# Side-chain swaps in an antibody Fv against YedF

Target, the clostridial sulfurtransferase-like selenium metabolism protein YedF: MNKDYVLLITSPGIGKGEEKLGKKLMTSYLHCLNEGEDLPSHILFLHEGVKLVVEETPVLTLLQSLAAKGVKILACGTCLDYFQIKDQVKVGEIGNMYGTRDILAWAGKVITIG

Starting Fv: VH: QVQLQESGPGLVKPSETLSLTCTVSGFIDRDHGYHWVRQAPGKGLEWLGVIKFNGGTIYNTPFTSRLTISVDTSKNQFSLKLSSVTAADTAVYYCARVDHGDNYHWGQGTLVTVSS VL: EIVLTQSPDFQSVTPKEKVTITCRASQSVDDNLHWYQQKPDQSPKLLIKHTSRLVSGIPSRFSGSGSGTDFTLTINSLEAEDAATYYCQQYFRRPFTFGQGTKLEIK

Computed backbone of the complex, before any changes:
Amino acid sequence: MNKDYVLLITSPGIGKGEEKLGKKLMTSYLHCLNEGEDLPSHILFLHEGVKLVVEETPVLTLLQSLAAKGVKILACGTCLDYFQIKDQVKVGEIGNMYGTRDILAWAGKVITIG
Amino acid sequence: QVQLQESGPGLVKPSETLSLTCTVSGFIDRDHGYHWVRQAPGKGLEWLGVIKFNGGTIYNTPFTSRLTISVDTSKNQFSLKLSSVTAADTAVYYCARVDHGDNYHWGQGTLVTVSS
Amino acid sequence: EIVLTQSPDFQSVTPKEKVTITCRASQSVDDNLHWYQQKPDQSPKLLIKHTSRLVSGIPSRFSGSGSGTDFTLTINSLEAEDAATYYCQQYFRRPFTFGQGTKLEIK
């Protein structure tokens, strides 16, 4: 069952500095999340994090698996437009800031990664 | 596919209250906004307001003194009351549901005529 | 309030021709602009959301472009069934607003 918490992902990787390590950690985290029963209700992508719903990496497959399990995935439309990748989105929906505000405000818990 | 259906009287006398209900085939939940939009004959679309599952509302400015939108989550319905109507309020009234991906699902619309 | 101004208000067009409808916003709406088609006695039908994202089931002859304040709906190779009124709508800031509409007729 989806729990009443939200993941806010603002970067393609976990942590600053080494890009390769950060991306490896993001892949590992989402893999472990897929194995658990305590899934978030939503995953929201902002800023550079929106690249994860586009790029052909193992993360994309993991996000698609989470979506199939009922996790609502939303990527920031402004961010996708800024990077000119909106028509390349492969998982989830393009969100709006009113929806993002509501999701963040009404969640029981918000975990920010990035 | 969610479906929305407007219901209520098609004729309302001037100075009285226009009252409409929208029935949602799915649940009213926190992941959506529930909107009323109207269209006067031969005219464009006019947004009236939105209600959320918890009763929070935002109204378009010209209507703040006359418009009440309400929600009954146990019946999967939301409603519109527009007081002190005049002929200018004659329109097709649409209810709509909007998700966080900006997908609008519209009702079929119902014409309300304000006439003596 | 963000005012959306469409151009033209009306256009009579020949089948198979390319049609361009514009929408100009009084202030930036980023990419949060949508296009609707409305035929007589029907509810509006969403064609394009977020400027350029074609809604599932809508023919590929419809496309959208633009950003900020200037947006375009394009119909490549118009079909007779495309005779309708077209509206832009912004969902960036409340109150959410619609353009005044562009009516297309087939010659």

The site combined a strand edge at target Glu93 to Gly95, the adjoining Asn96, and helices bearing Tyr98, Ile103 and Trp106 in one region and Thr78, Asp81 and Lys86 in another. Numbering is sequential along each chain, with binder residues marked VH or VL. All structures and binding effects here were predicted, not measured. Each variant was compared with the baseline, the best design up to that point.

## 1. VH Asn103

VH asparagine 103, which grazed target Glu93, was changed to histidine. Predicted binding dropped, and the starting design remained the baseline. The variant could not be placed reliably on the target, leaving the cause unclear.

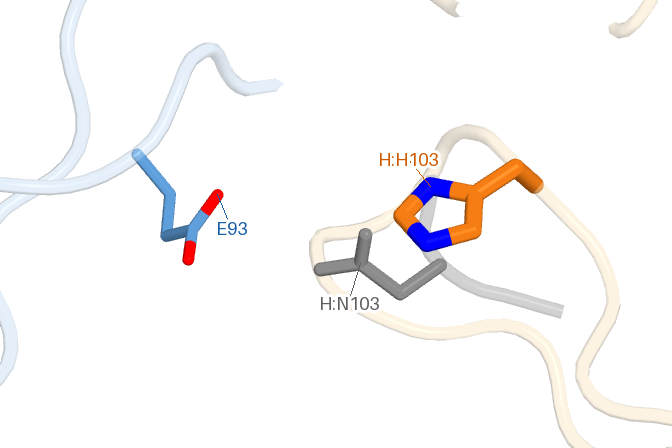
VH asparagine 103 (gray) to histidine (orange), overlaid on the earlier pose, with target Glu93 (blue). In every panel, a dashed line is a polar contact in that particular model; only those that persist from model to model count as bonds in the text.

## 2. VH Arg30

VH arginine 30 to glycine removed a side chain that formed a salt bridge with target Asp4, lay against Trp106 and hydrogen-bonded to its backbone. Relative to the baseline, modelled binding deteriorated sharply, so arginine stayed. No dependable pose emerged, but glycine probably left Trp106 uncovered and may have loosened the loop.

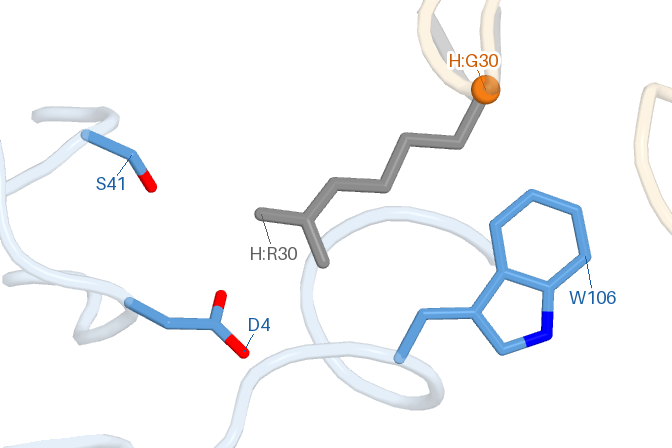
VH arginine 30 to glycine, overlaid on the earlier pose, with target Asp4, Ser41 and Trp106.

## 3. VH Ile58

VH isoleucine 58, which had no consistent target contact, was changed to glutamate. The swap was predicted to tighten binding and entered the baseline. The glutamate formed a salt bridge with target Arg101, although VH Lys52 lost its bridge to target Asp102. An acid plausibly helped because Arg101 had faced positive charges on VH Lys52 and VL Arg94.

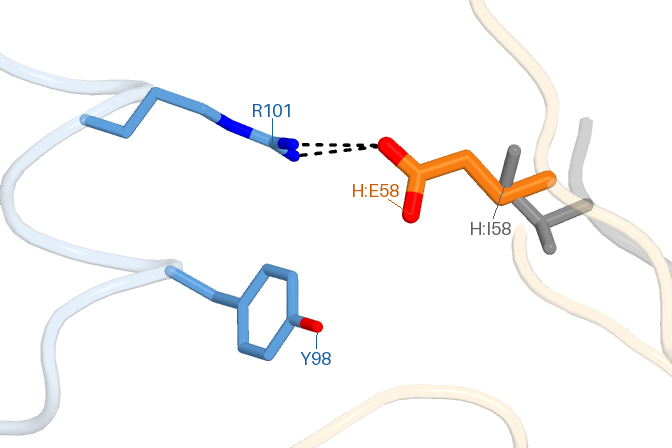
VH isoleucine 58 to glutamate, with target Tyr98 and Arg101.

## 4. VH Gly33 and VL Tyr91

VH glycine 33 to threonine came with VL tyrosine 91 to glycine. The glycine had made no lasting contact, while the tyrosine had rested on target Asn96. Following these swaps, the Fv was expected to bind more tightly, and both were kept.

VH Thr33 brushed target Asp102, and VL Gly91 brushed target Tyr98. VH Lys52 regained its salt bridge, while target Lys86 exchanged a bridge with VL Asp31 for a hydrogen bond with VL Ser52. Removing the ring may have let the interface resettle, but neither swap was tested alone.

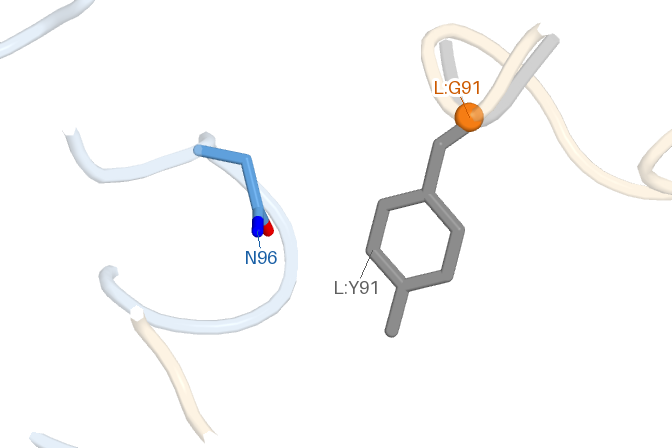
VL tyrosine 91 to glycine, with target Asn96.

## 5. VH Lys52

VH lysine 52 to alanine shortened a residue that paired with target Asp102, leaned on Trp106 and sat near the like-charged Arg101. Computed binding held about steady, and the baseline stood. Alanine retained only the Trp106 contact, so the lost attraction and the relieved repulsion may have cancelled.

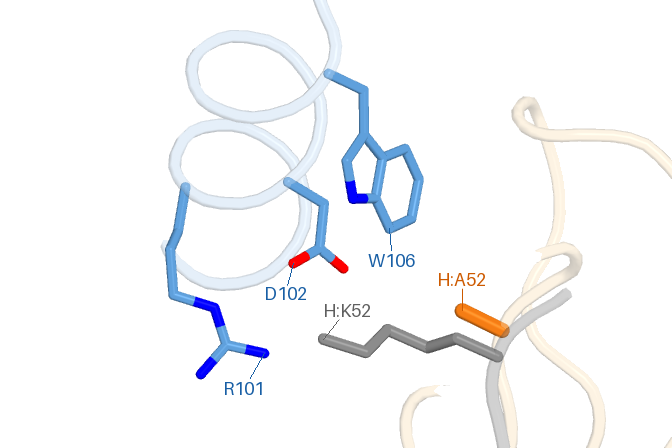
VH lysine 52 to alanine, with target Arg101, Asp102 and Trp106.

## 6. VH Lys52

VH lysine 52 to phenylalanine replaced the same residue beside target Arg101, Asp102 and Trp106. Against the baseline, predicted binding was essentially unchanged, and the swap was set aside. The ring met Trp106 but did no better than alanine, suggesting that size mattered little here.

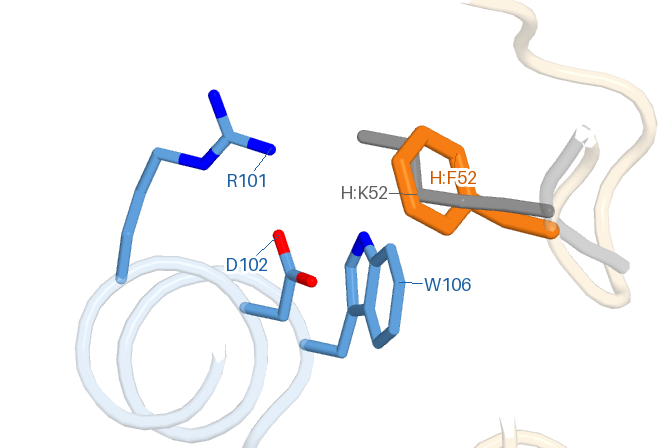
VH lysine 52 to phenylalanine, with target Arg101, Asp102 and Trp106.

## 7. VH Asn103, VL His50 and VL Arg53

This variant combined VH asparagine 103 to serine, VL histidine 50 to phenylalanine and VL arginine 53 to serine. The asparagine had grazed target Glu93, and both VL residues had covered target Ile94 and made backbone-mediated hydrogen bonds with Lys86. The swaps were predicted to make binding much weaker and were discarded. Disrupted packing around Ile94 was one possible cause, but there was no trustworthy pose to check.

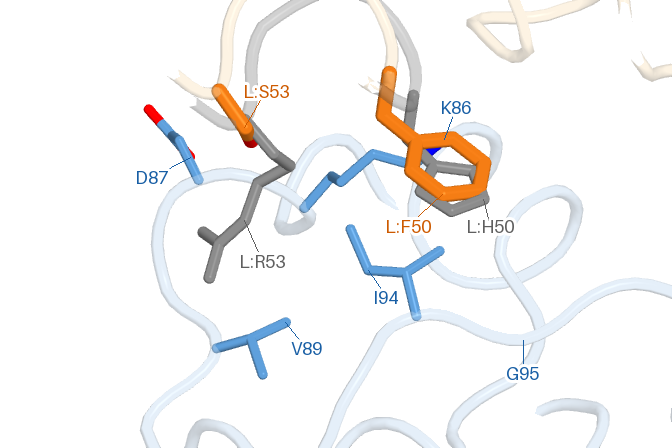
VL histidine 50 to phenylalanine and VL arginine 53 to serine, with target Lys86, Asp87 and Ile94.

## 8. VH Lys52, VL Asp31 and VL Phe92

The swaps were VH lysine 52 to serine, VL aspartate 31 to glycine and VL phenylalanine 92 to asparagine. The lysine had contacted target Asp102 and Trp106, the aspartate had pressed against Gly77, Asp81 and Lys86, and the phenylalanine had skimmed Thr78 and Tyr98. Afterward the Fv bound more tightly in the model and became the baseline.

VH Ser52 still met target Trp106, and VL Asn92 kept the same faint contacts. The backbones of VL Asp30 and VL Gly31 now hydrogen-bonded to target Lys86. Removing an acid beside target Asp81 may have helped, though no swap could be credited individually.

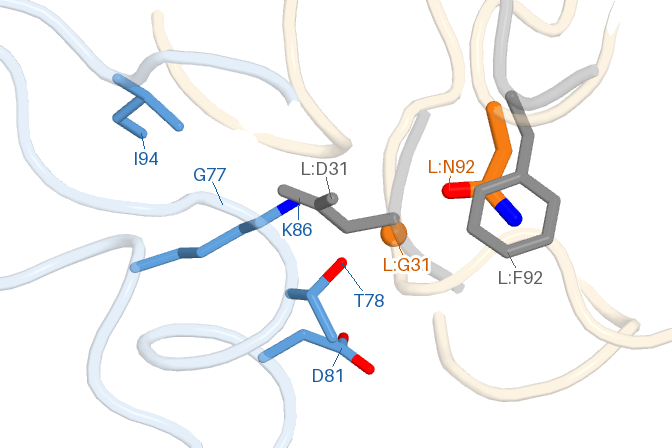
VL aspartate 31 to glycine and VL phenylalanine 92 to asparagine, with target Thr78, Asp81 and Lys86.

## 9. VH Asp102

VH aspartate 102, hydrogen-bonded to target Asn96, was changed to leucine. Predicted binding fell steeply, and aspartate was retained. Leucine scarcely reached Asn96, and hydrogen bonds shifted around VL His50 and VL Arg53. The likely cost was leaving the target's amide without its polar partner.

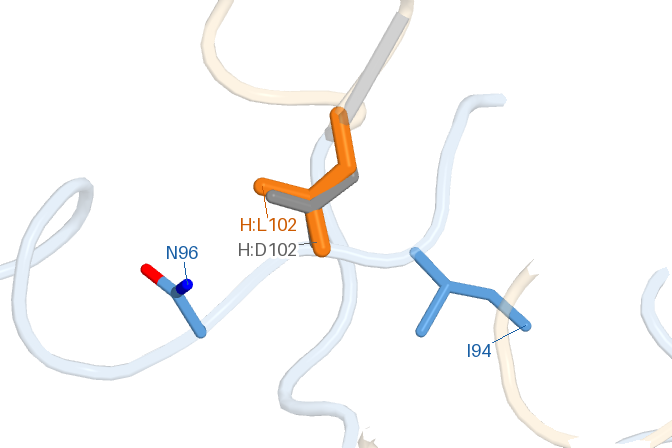
VH aspartate 102 to leucine, with target Ile94 and Asn96.

## 10. VH Asp31, VH Asn54 and VL His50

VH aspartate 31 to glutamine accompanied VH asparagine 54 to phenylalanine and VL histidine 50 to arginine. The aspartate had engaged target His42 and Lys72, the asparagine had brushed Trp106, and the histidine had contacted Lys86 and Ile94. Modelled binding deteriorated greatly relative to the baseline, which stayed in place. Without a reliable pose, losing the Lys72 salt bridge and placing a positive charge near Lys86 remained only candidate explanations.

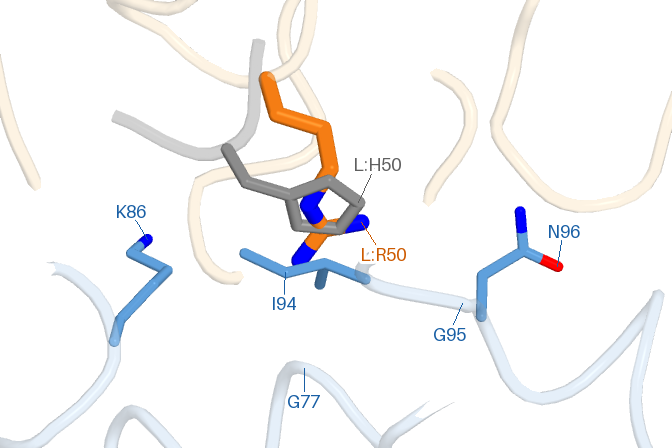
VL histidine 50 to arginine, with target Lys86, Ile94 and Asn96.

## 11. VH Asp102, VL Arg53 and VL Asn92

VH aspartate 102 to serine was joined by VL arginine 53 to methionine and VL asparagine 92 to methionine. The aspartate had bonded to target Asn96, the arginine had met Ile94 and the Gly92 backbone, and the asparagine had skimmed Thr78 and Tyr98. Together the swaps were expected to weaken binding, and none was kept. VL Met53 preserved the Ile94 packing, but the hydrogen bonds to Asn96 and Gly92 disappeared, which probably contributed.

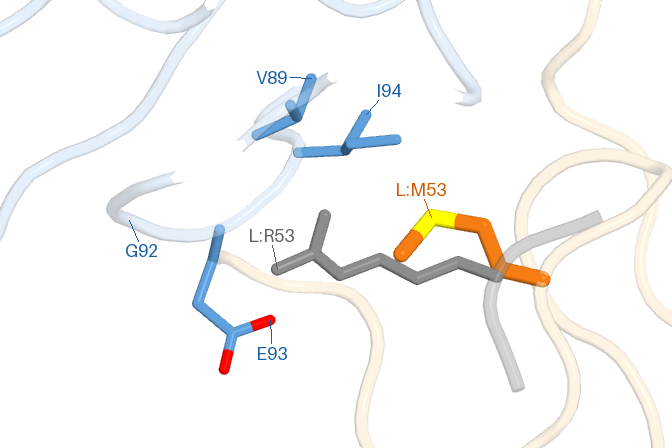
VL arginine 53 to methionine, with target Gly92, Glu93 and Ile94.

## 12. VH Asp31

VH aspartate 31 to glutamate lengthened an acid that hydrogen-bonded to target His42 and formed a salt bridge with Lys72. Following the swap, the Fv was predicted to bind about as tightly as the baseline, so aspartate stayed. Glutamate maintained both interactions, suggesting that either length could deliver the charge.

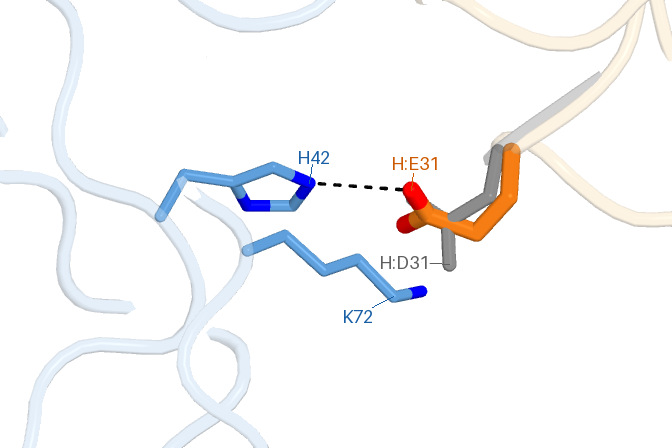
VH aspartate 31 to glutamate, with target His42 and Lys72.

## 13. VL Lys49

VL lysine 49, a framework residue salt-bridged to target Glu93, was changed to arginine. Computed binding stayed roughly level, and lysine was retained. Arginine kept the bridge, and VL Arg53 also paired with Glu93, apparently adding little to an acid that already had a partner.

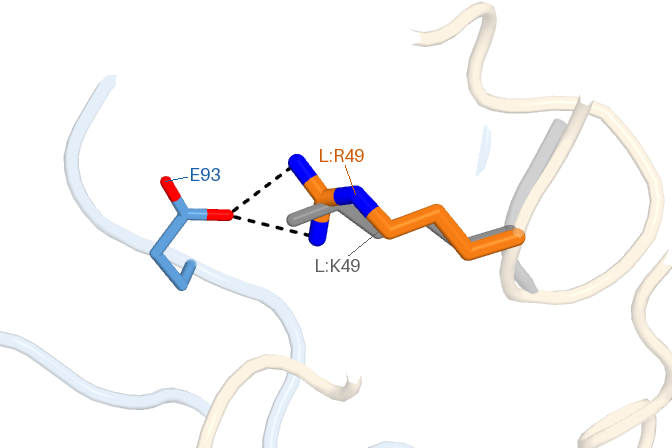
VL lysine 49 to arginine, with target Glu93.

## 14. VH Phe53

VH phenylalanine 53 to valine removed a ring lying against target Trp106. Modelled binding persisted near the baseline level, and the swap was not adopted. Valine only grazed Trp106, so this aromatic contact seemed dispensable, perhaps because neighbouring side chains still covered the tryptophan.

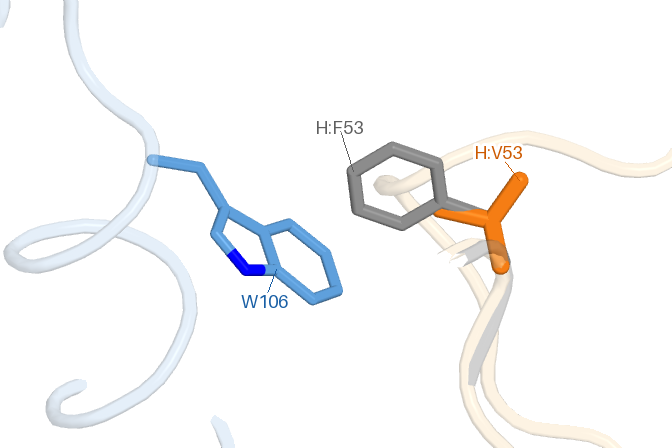
VH phenylalanine 53 to valine, with target Trp106.

## 15. VH Arg30

VH arginine 30 to leucine replaced the partner of target Asp4 and Trp106. The swap was predicted to make little difference to binding, and arginine stayed. Leucine gave up the salt bridge and hydrogen bond but nestled against target Ile103 and Trp106. Set beside the glycine variant, this suggested that the position needed a substantial side chain more than a charge.

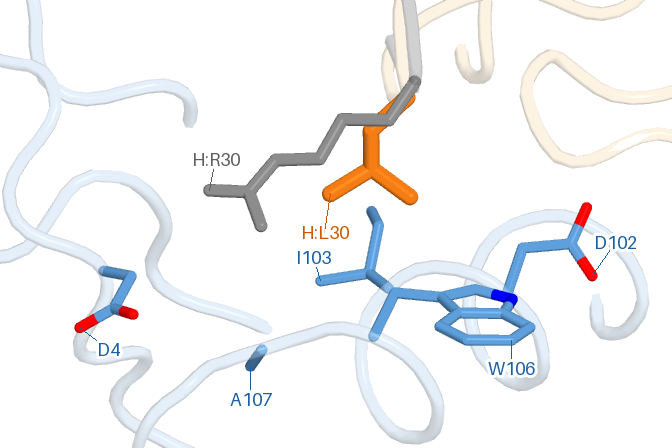
VH arginine 30 to leucine, with target Asp4, Ile103 and Trp106.

## 16. VL Asp30

VL aspartate 30, which hydrogen-bonded to target Thr78 close to the like-charged Asp81, was changed to threonine. After the swap, the Fv was expected to bind less tightly, and the baseline stood. Threonine kept the packing against Thr78 and the backbone bond to target Lys86, but lost the Thr78 hydrogen bond. That bond apparently outweighed any repulsion from Asp81.

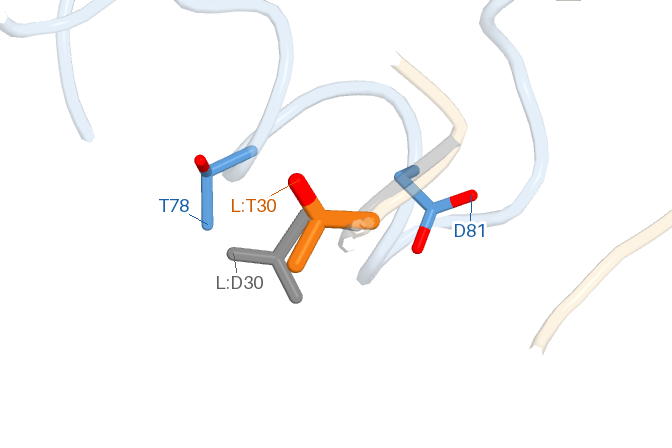
VL aspartate 30 to threonine, with target Thr78 and Asp81.

## 17. VH Gly101 and VL Asn32

VH glycine 101 to serine was paired with VL asparagine 32 to glutamine. The glycine had lightly contacted target Leu74, Glu93 and Ile94, and the asparagine Lys86 and Asn96. Predicted binding held roughly steady, and neither swap was carried forward. The serine bonded to the Ile94 backbone, but VH His100 lost its packing against Leu74 and hydrogen bonds to Lys86 rearranged, possibly offsetting the gain.

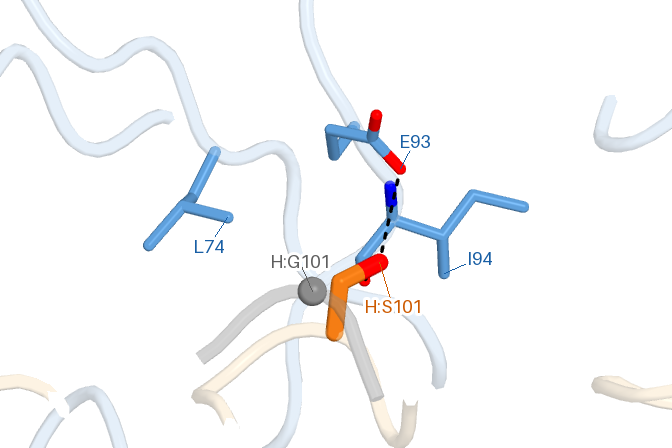
VH glycine 101 to serine, with target Leu74, Glu93 and Ile94.

## 18. VH Asp31, VL Gly31 and VL Arg94

The swaps were VH aspartate 31 to tyrosine, VL glycine 31 to leucine and VL arginine 94 to lysine. The aspartate had engaged target His42 and Lys72, the glycine Lys86, and the arginine Tyr98. Relative to the baseline, computed binding deteriorated severely, and the variant was dropped.

VL Lys94 reproduced the arginine's contacts. VH Tyr31 lay against His42 without the former hydrogen bond or salt bridge, and VH Arg30 lost its packing against target Trp106. VL Leu31 traded the backbone bond for contact with target Gly77, Asp81 and Lys86. Lost polar bonds and added bulk may both have contributed.

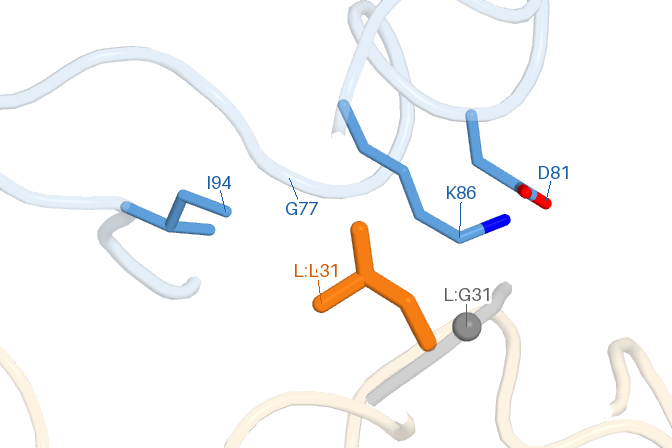
VL glycine 31 to leucine, with target Gly77, Asp81 and Lys86.

## The resulting design

The best design overall was variant 8: VH: QVQLQESGPGLVKPSETLSLTCTVSGFIDRDHTYHWVRQAPGKGLEWLGVISFNGGTEYNTPFTSRLTISVDTSKNQFSLKLSSVTAADTAVYYCARVDHGDNYHWGQGTLVTVSS VL: EIVLTQSPDFQSVTPKEKVTITCRASQSVDGNLHWYQQKPDQSPKLLIKHTSRLVSGIPSRFSGSGSGTDFTLTINSLEAEDAATYYCQQGNRRPFTFGQGTKLEIK

It carried VH Thr33, Ser52 and Glu58 with VL Gly31, Gly91 and Asn92. Its predicted binding was far better than that of the starting Fv, and its interface was modelled with confidence.

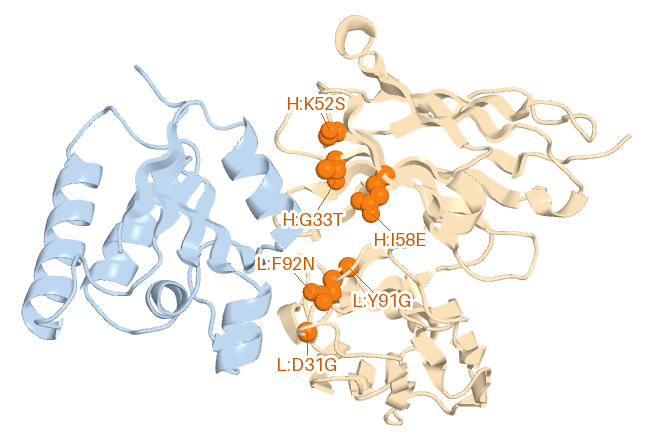
The final complex, with the target pale blue, the binder pale orange and side chains that differ from the start as orange spheres.

## What YedF wants from a binder

The predictions favored a sizeable side chain, arginine or leucine, at VH 30 against target Trp106, and hydrogen-bonding aspartates at VH 102 and VL 30 for target Asn96 and Thr78. Either acid served at VH 31 beside target His42 and Lys72, and lysine or arginine at VL 49 beside target Glu93. Glutamate was favored at VH 58, although its bridge to target Arg101 was not among the final design's main contacts. VH 52 and VH 53 were tolerant.

Evidence from combined swaps pointed, less firmly, to glycine at VL 31 and VL 91 and to keeping VL His50 and VL Arg53 over target Ile94. VH His100 covered target Leu74 and Ile103, and VL Arg94 and VL Phe96 covered target Tyr98, but none was varied alone.

The predictions argued against glycine at VH 30, leucine at VH 102, histidine at VH 103 and threonine at VL 30, and more tentatively against removing the acid at VH 31 or adding bulk at VL 31 and VL 50.